# Shaping a minibinder for an Aquabacterium DUF3297 protein

An arginine stands out on one helix of this target, a DUF3297 domain-containing protein from Aquabacterium, placing a positive charge beside a nonpolar patch of leucine and alanine. All structures here are modelled and all binding outcomes predicted, not measured.

Target sequence: MSDNHAERPALPDHLAVDPRSPHHDRTVLAHDIGIRFNDKERHDVEEYCISEGWVKVAAGKTVDRKGRPLLIKLKGKVEVFYR

Starting binder, 70 residues: MISEEKIDEIFRRLRRRYPDISGMLVRFIKYRLEEAKTKEEIYKILYEFAEENPNPEIVRFLISLVEELQ

Computed backbone of the complex, before any changes:
């Protein structure tokens, strides 16, 4: 099954970079995706959900013990697009 | 055998050079490179991204950084 053959897949409602997330989608993540939050593009989004209206972003330079950025959830309007 | 420290430096330079780059793409590439065990695997990963990415200059910059930071 080659769902990615000639075309970019439809952008999912929920997408996460974390490979342990059930919303991780390697086919989509390989593309350059723009994300606008409240009409302003953000470059720090780690996870989004359009229907629920939120993004998860890095909280500055704070990291956990494994060097992963601490994430905070921001509620608002989410738009996604292929660049 | 690229260390986590070198990978972090590569991505600091990438974001400085290309501040508009998608954060999800950058994090995904970083994840893929952290899994690689050999330099050959790293180049394979980067060439795969060059085929899919509409801006191959970013991928060529990454390759040059990998060569610099061996």
């Amino acid at each position: 099954m080659s769902d990615n053959h000639a075309e970019r897949p439809a952008l999912p409602d929920h997408l996460a970079v974390d490979p342990r997330s059930p919303h991780h989608d390697r086919t989509v993540l390989a593309h350059d995706i723009g994300i606008r939050f409240n009409d302003k593009e953000r470059h720090d989004v780690e996870e989004y959900c359009i229907s629920e209206g939120w993004v998860k972003v890095a909280a500055g330079k704070t990291v956990d013990r494994k060097g992963r950025p601490l994430l905070i959830k921001l509620k608002g309007k989410v738009e996604v697009f292929y660049r | 055998m690229i260390s986590e420290e070198k990978i972090d430096e590569i991505f600091r330079r990438l974001r400085r050079r290309y501040p508009d780059i998608s954060g999800m793409l950058v994090r995904f590439i970083k994840y893929r490179l952290e899994e690689a065990k050999t330099k050959e695997e790293i180049y394979k990963i980067l060439y795969e991204f060059a085929e899919e990415n509409p801006n191959p200059e970013i991928v060529r910059f990454l390759i040059s950084l990998v060569e610099e930071l061996q």

The binder lays its second helix across the site, with Met24 and Phe28 on either side of target Leu29. Each round edits the baseline, meaning the best binder so far.

## Helix 2 and its flanks

Round 1 tries E52L in helix 3, where Glu52 grazes target Ala30. After this edit, the binder is predicted to lose affinity relative to the baseline. It has no reliable docked position, and so faint an original contact does not explain why.

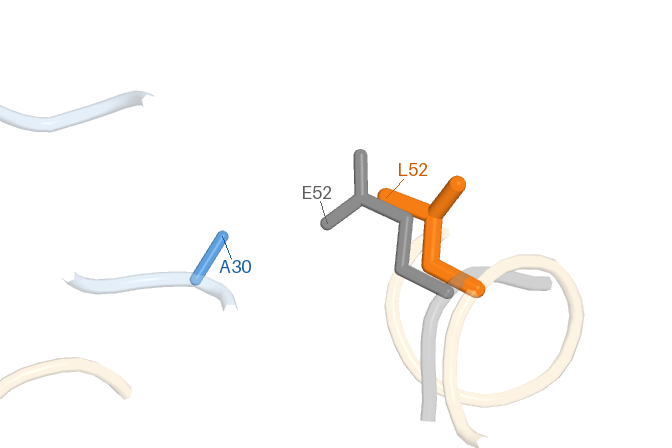
E52L overlaid on the earlier pose near target Ala30, with the old side chain gray, the new one orange and the target blue. The close-ups each come from a single predicted structure, whose polar contacts are dashed; some don't hold up in repeat predictions, and the text doesn't count them.

Round 2 is S22K+Y31W. Binder Ser22, in the loop before helix 2, touches target Asp32 and hydrogen-bonds to the Ile33 backbone, while binder Tyr31 rests on target Pro19. The predicted effect on binding is unfavorable. No convincing complex forms, possibly because one or both larger side chains crowd the interface.

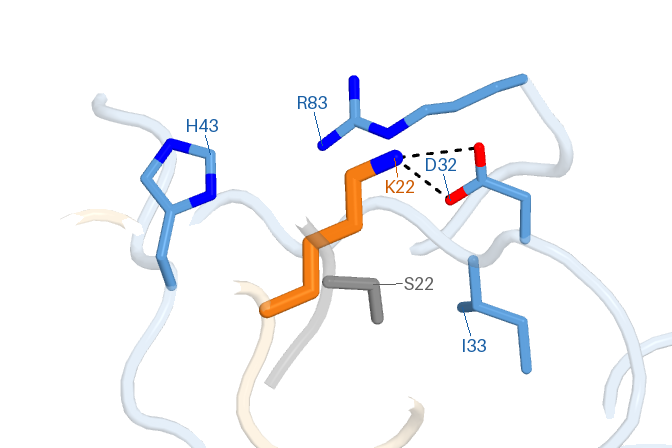
S22K with target Asp32, Ile33, His43 and Arg83.

Round 3 combines R15Q+L25P+Y31F+E52K. Binder Leu25 sits against target Ala30 and Asp32, and Tyr31 against target Pro19; binder Arg15 and Glu52 just brush target His43 and Ala30, respectively. Given these edits, the model expects diminished binding. The docking becomes uncertain. Proline could disrupt helix 2, although its effect is not isolated.

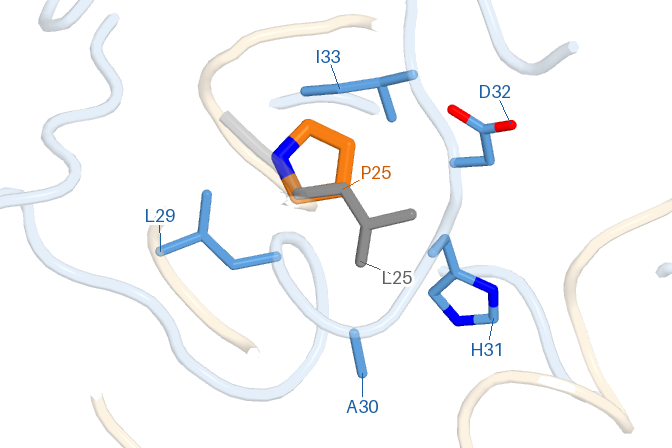
L25P beside target residues Leu29 through Ile33.

Round 4 makes R27S in helix 2, where Arg27 touches target Val17 and forms a salt bridge with target Glu46. Predicted affinity is on par with the baseline, which stays. Ser27 hydrogen-bonds to the same glutamate, perhaps making up for the lost charge pair.

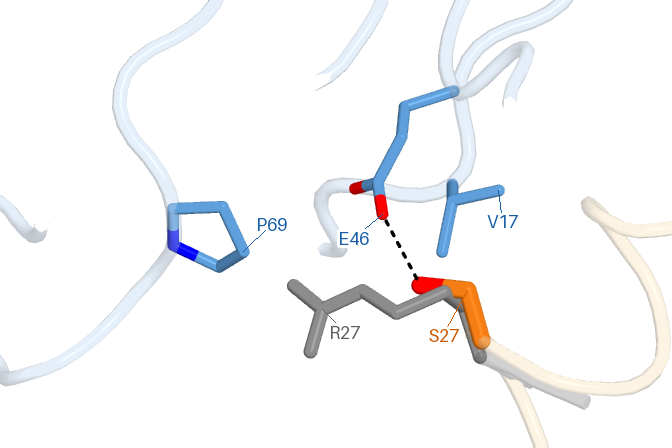
R27S with target Val17, Glu46 and Pro69.

Round 5 tests E5R on helix 1, where Glu5 has no lasting target contact. The computed effect is neutral, and the edit is dropped. Arg5 has no steady partner either, which probably makes its charge unimportant.

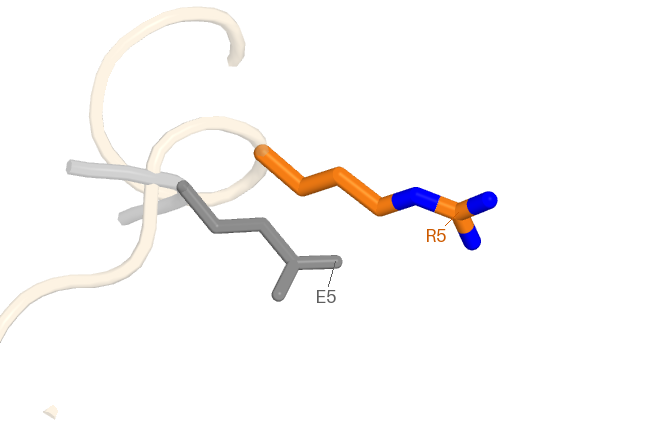
E5R, with no target residue near enough to draw.

Round 6 applies L25R to the helix 2 leucine lying against target Ala30 and Asp32. The model expects weaker binding. It cannot place the binder confidently, suggesting that a long, charged side chain suits this spot poorly despite the nearby aspartate.

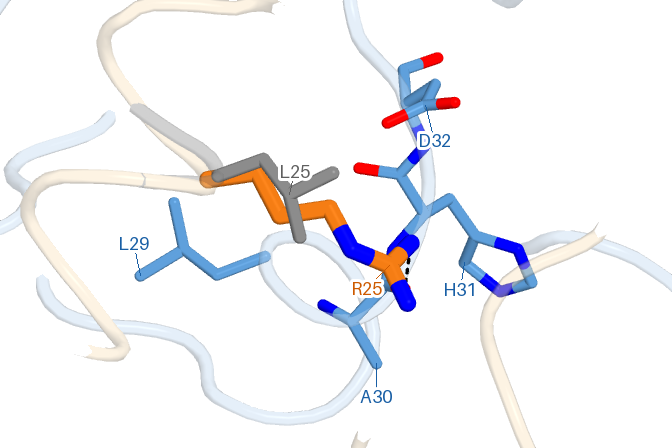
L25R beside target Leu29, Ala30, His31 and Asp32.

Round 7 is D20L, at a loop aspartate that skims target His43 and Arg83. Afterward, predicted affinity matches the baseline, so Asp20 stays. Leu20 makes a backbone hydrogen bond to target Arg83, an interaction that needs no leucine side chain.

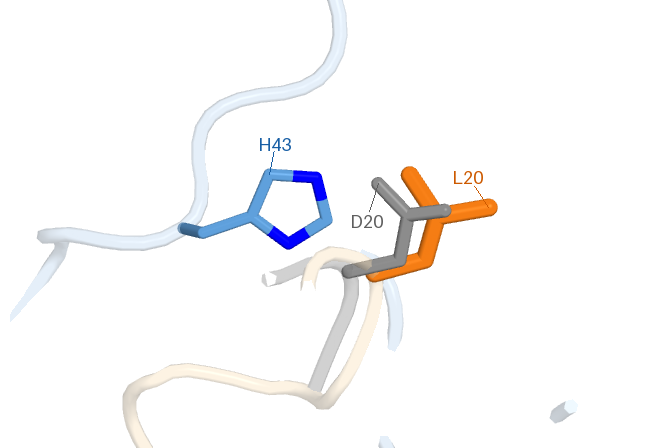
D20L next to target His43.

Round 8 pairs R32L+E48G. Binder Arg32 lies near the like charge of target Arg26, while binder Glu48 has no steady partner. The modelled effect is neutral, and neither edit is kept. Leu32 hardly reaches that arginine, and binder Asn55 and Ile58 pick up target Asp32. The repulsion may have cost little.

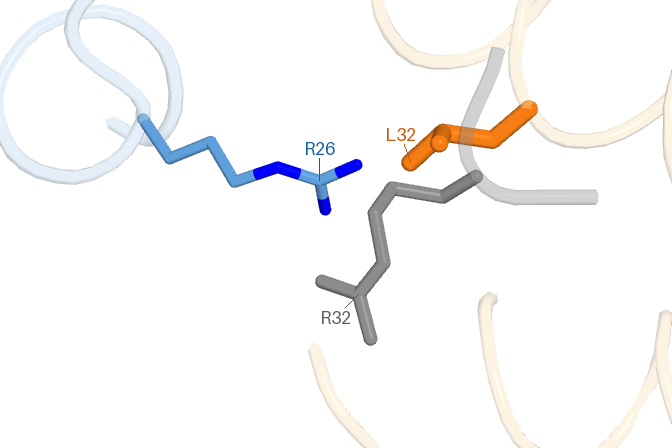
R32L opposite target Arg26.

## The loop and first turns of helix 2

Round 9 tries D20H+L25K, replacing the aspartate near target His43 and Arg83 and the leucine on target Ala30 and Asp32. Given this pair, binding is expected to diminish. No dependable pose emerges. Lysine is the likelier culprit, since arginine alone at binder position 25 behaves similarly.

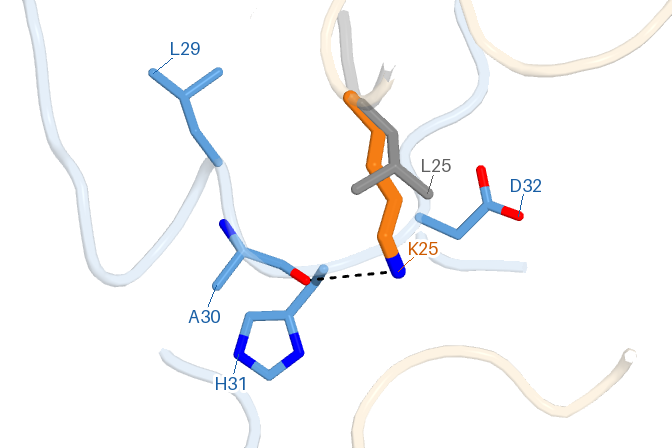
L25K beside target Leu29, Ala30, His31 and Asp32.

Round 10 brings D20K+G23S+E52L+P54R. The old contacts are faint: binder Asp20 with target His43 and Arg83, Gly23 with target His43 and Val45, and Glu52 with target Ala30. Binder Pro54 has no steady contact. After these edits, predicted affinity rises, and all four enter the baseline.

Binder Ser23 pairs backbones with target His43, touches Asp44 and hydrogen-bonds to Glu46. Binder Lys20 also engages target His43, while Leu52 and Arg54 make only glancing contacts. Elsewhere, binder Glu35 gains a salt bridge to target Arg26, Met24 trades target Val17 and Ile35 for Val45 and Glu46, and Ser22 loses its bond to target Ile33. The polar contacts around target His43 plausibly drive the gain, but no edit can claim it alone. E52L, unfavorable by itself, is tolerated in this company.

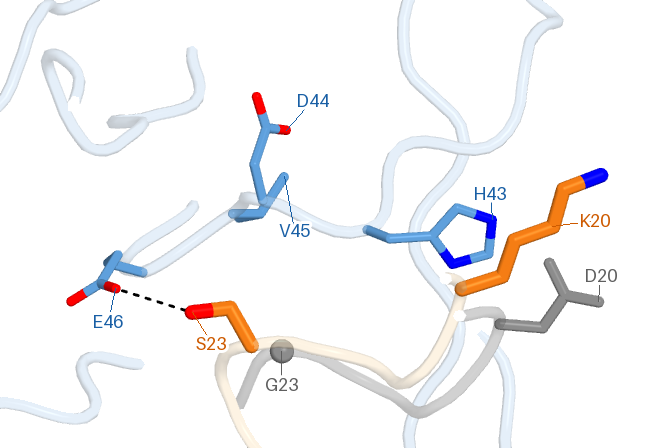
G23S and D20K with target His43, Asp44, Val45 and Glu46.

Round 11 is I21V+K30E. Ile21 in the binder's loop grazes target His43, and Lys30 in helix 2 has no stable partner. The predicted effect is favorable, and both edits carry forward. Val21 and Glu30 engage the target no more than their predecessors, so the contacts leave this gain unexplained.

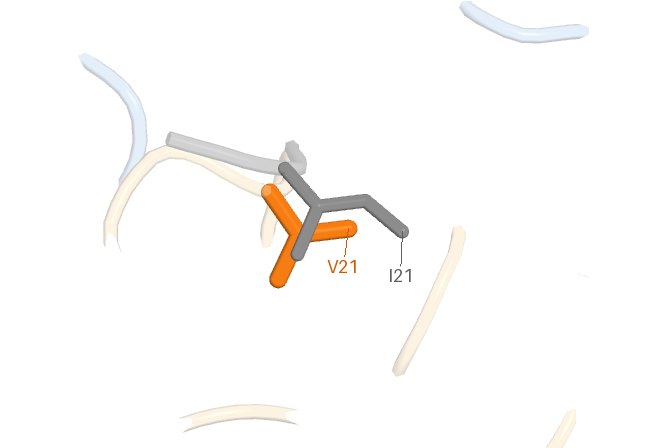
I21V, with no target residue within drawing distance.

## Helices 2 and 3 along the target's helix

Round 12 makes F28D+L52Y. Binder Phe28 nestles among target His24, Arg26, Leu29 and Ala30, and binder Leu52 now leans on target His31. The model expects greatly diminished binding. Asp28 forms a salt bridge with target Arg26 and still touches Leu29, but gives up His24 and Ala30. Tyr52 meets target Ala30 and makes a backbone hydrogen bond with His31. A charge pair seems a poor substitute for the ring's broad surface, though the tyrosine may share the blame.

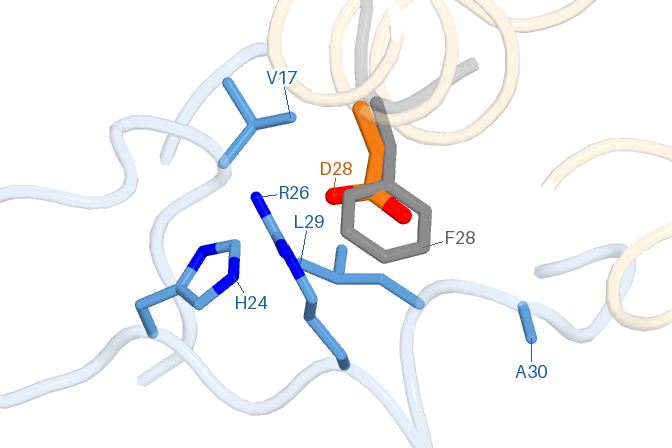
F28D among target Val17, His24, Arg26, Leu29 and Ala30.

Round 13 tests R32Q+E35M, changing two helix 2 neighbors of target Arg26: the like-charged Arg32 and the salt-bridging Glu35. After the pair, the binder shows a predicted loss in affinity. Gln32 only brushes the arginine, and Met35 finds no steady partner. Since removing Arg32 was tolerated in round 8, the broken salt bridge is the likelier cause.

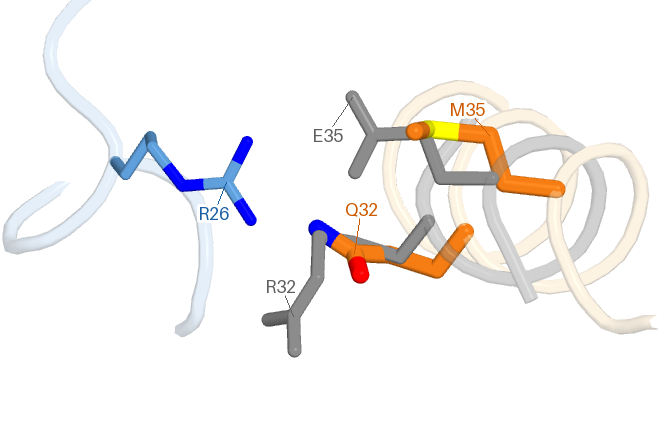
R32Q and E35M around target Arg26.

Round 14 tries F49H in helix 3, where Phe49 rests on target Ala30. The computed effect is favorable, and His49 joins the baseline. It keeps that contact and adds a hydrogen bond to the alanine's backbone. A smaller, polar ring probably suits a surface that offers both a methyl group and a peptide group.

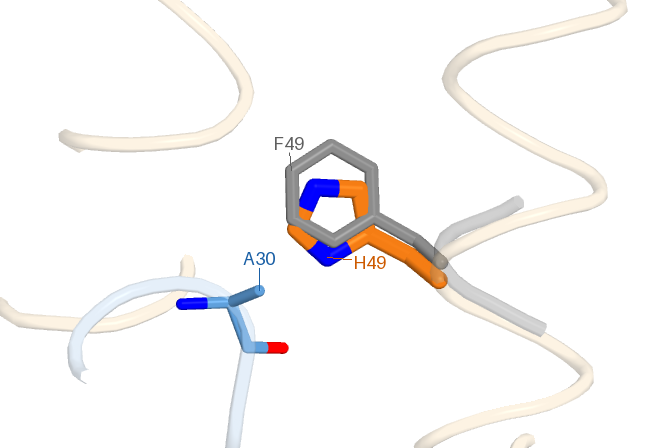
F49H against target Ala30.

Round 15 combines R27S+Y31L. Binder Arg27 now touches target Val17 and Pro69 and salt-bridges to Glu46, while binder Tyr31 covers target Val17 and Pro19. Given these edits, the model expects greatly improved binding, and both are kept.

Binder Ser27 and Ser23 each hydrogen-bond to target Glu46, and Leu31 holds on to target Pro19. Binder Met24 regains target Ile35 and Leu25 regains target Ala30, although His49 loses its hydrogen bond. Shorter side chains may let helix 2 seat better. R27S alone was neutral on an earlier baseline, which points to Leu31 or the combination without settling the matter.

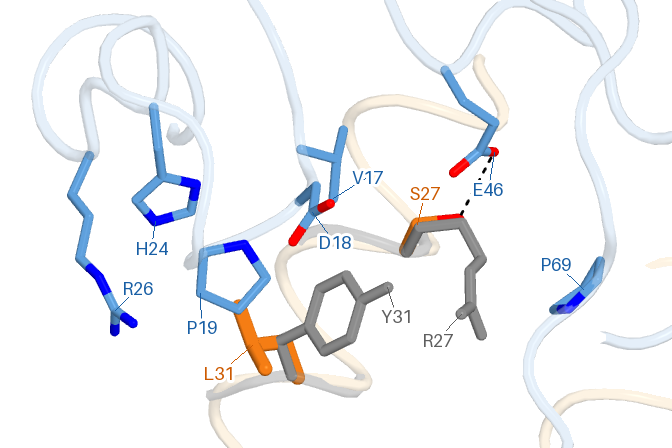
R27S and Y31L with target residues including Val17, Pro19, Glu46 and Pro69.

Round 16 is S23G+F28Y+H49L+I58V. Binder Ser23 engages target His43, Asp44 and Glu46, and Phe28 fills the patch around target Leu29. Binder His49 touches target Ala30, and Ile58 in helix 4 touches target Asp32. Predicted affinity falls below the baseline. Tyr28, Leu49 and Val58 keep the same partners, but Gly23 retains only the backbone bond to target His43. Losing the serine side chain is a plausible cause, though not an isolated one.

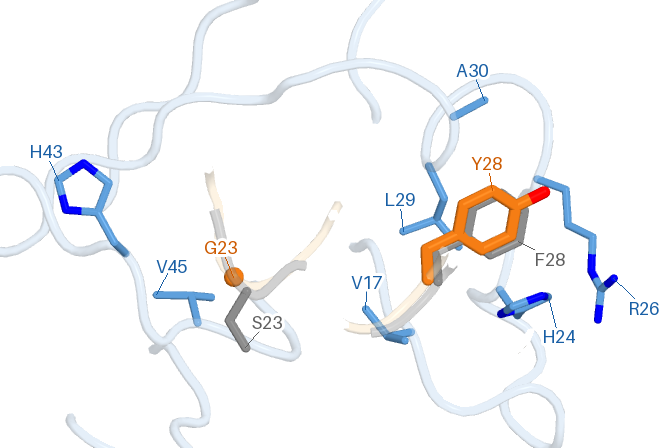
F28Y and S23G with target residues including His24, Arg26, Leu29, Ala30 and His43.

Round 17 makes H49I+E67S. Binder His49 lies on target Ala30, while Glu67 in helix 4 has no lasting contact. The predicted effect is unfavorable. Ile49 still touches the alanine and Ser67 remains unengaged, so the contacts offer no clear explanation. A preference for polarity at binder position 49 would fit the phenylalanine, leucine and isoleucine results.

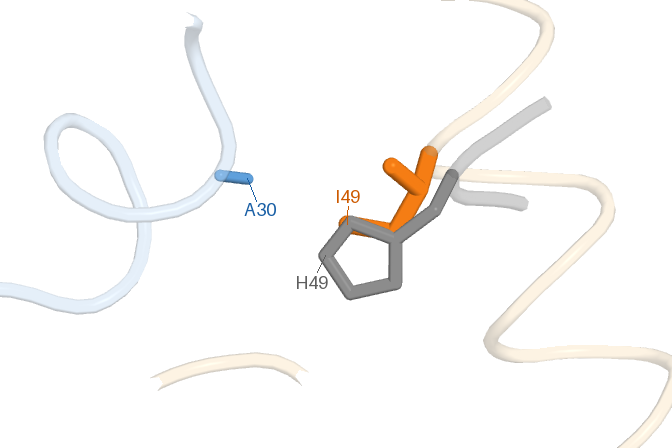
H49I against target Ala30.

## The whole interface

The best design comes from round 15 and is predicted to bind far better than the start. It carries D20K+I21V+G23S+R27S+K30E+Y31L+F49H+E52L+P54R.

Final binder: MISEEKIDEIFRRLRRRYPKVSSMLVSFIELRLEEAKTKEEIYKILYEHAELNRNPEIVRFLISLVEELQ

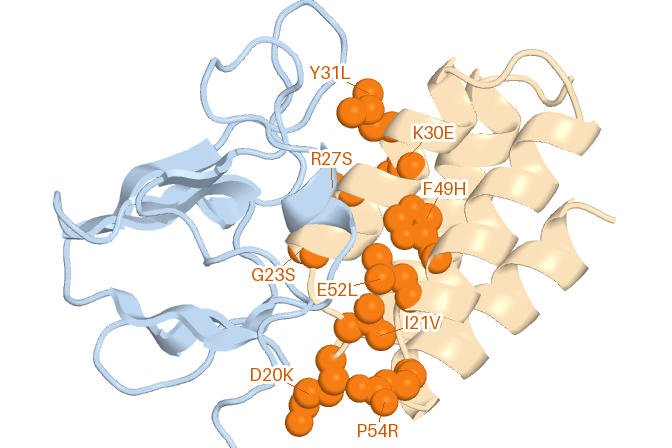
The final complex, with the target pale blue, the binder pale orange and side chains that differ from the start as orange spheres.

The predictions favor a nonpolar center on helix 2. Binder Met24, never edited, reaches target Leu15, Val17, Leu29, Ile35 and the stretch from Val45 to Tyr48. Beside it, binder Leu25 covers target Ala30 and Asp32, Phe28 spreads over the target's helix, and Leu31 meets target Pro19.

Around that center, they favor small hydrogen-bonding side chains at binder positions 23 and 27 for target Glu46, an acid at 35 for target Arg26, and histidine at 49 beside target Ala30. Binder Lys20 adds contact with target His43, while binder Leu52, Asn53 and Ile58 line the target from Ala30 to Asp32.

Judging mostly from combined edits, the predictions argue against proline or a positive charge at binder position 25, aspartate at 28, glycine at 23, aliphatic residues at 49, and giving up the salt bridge at 35.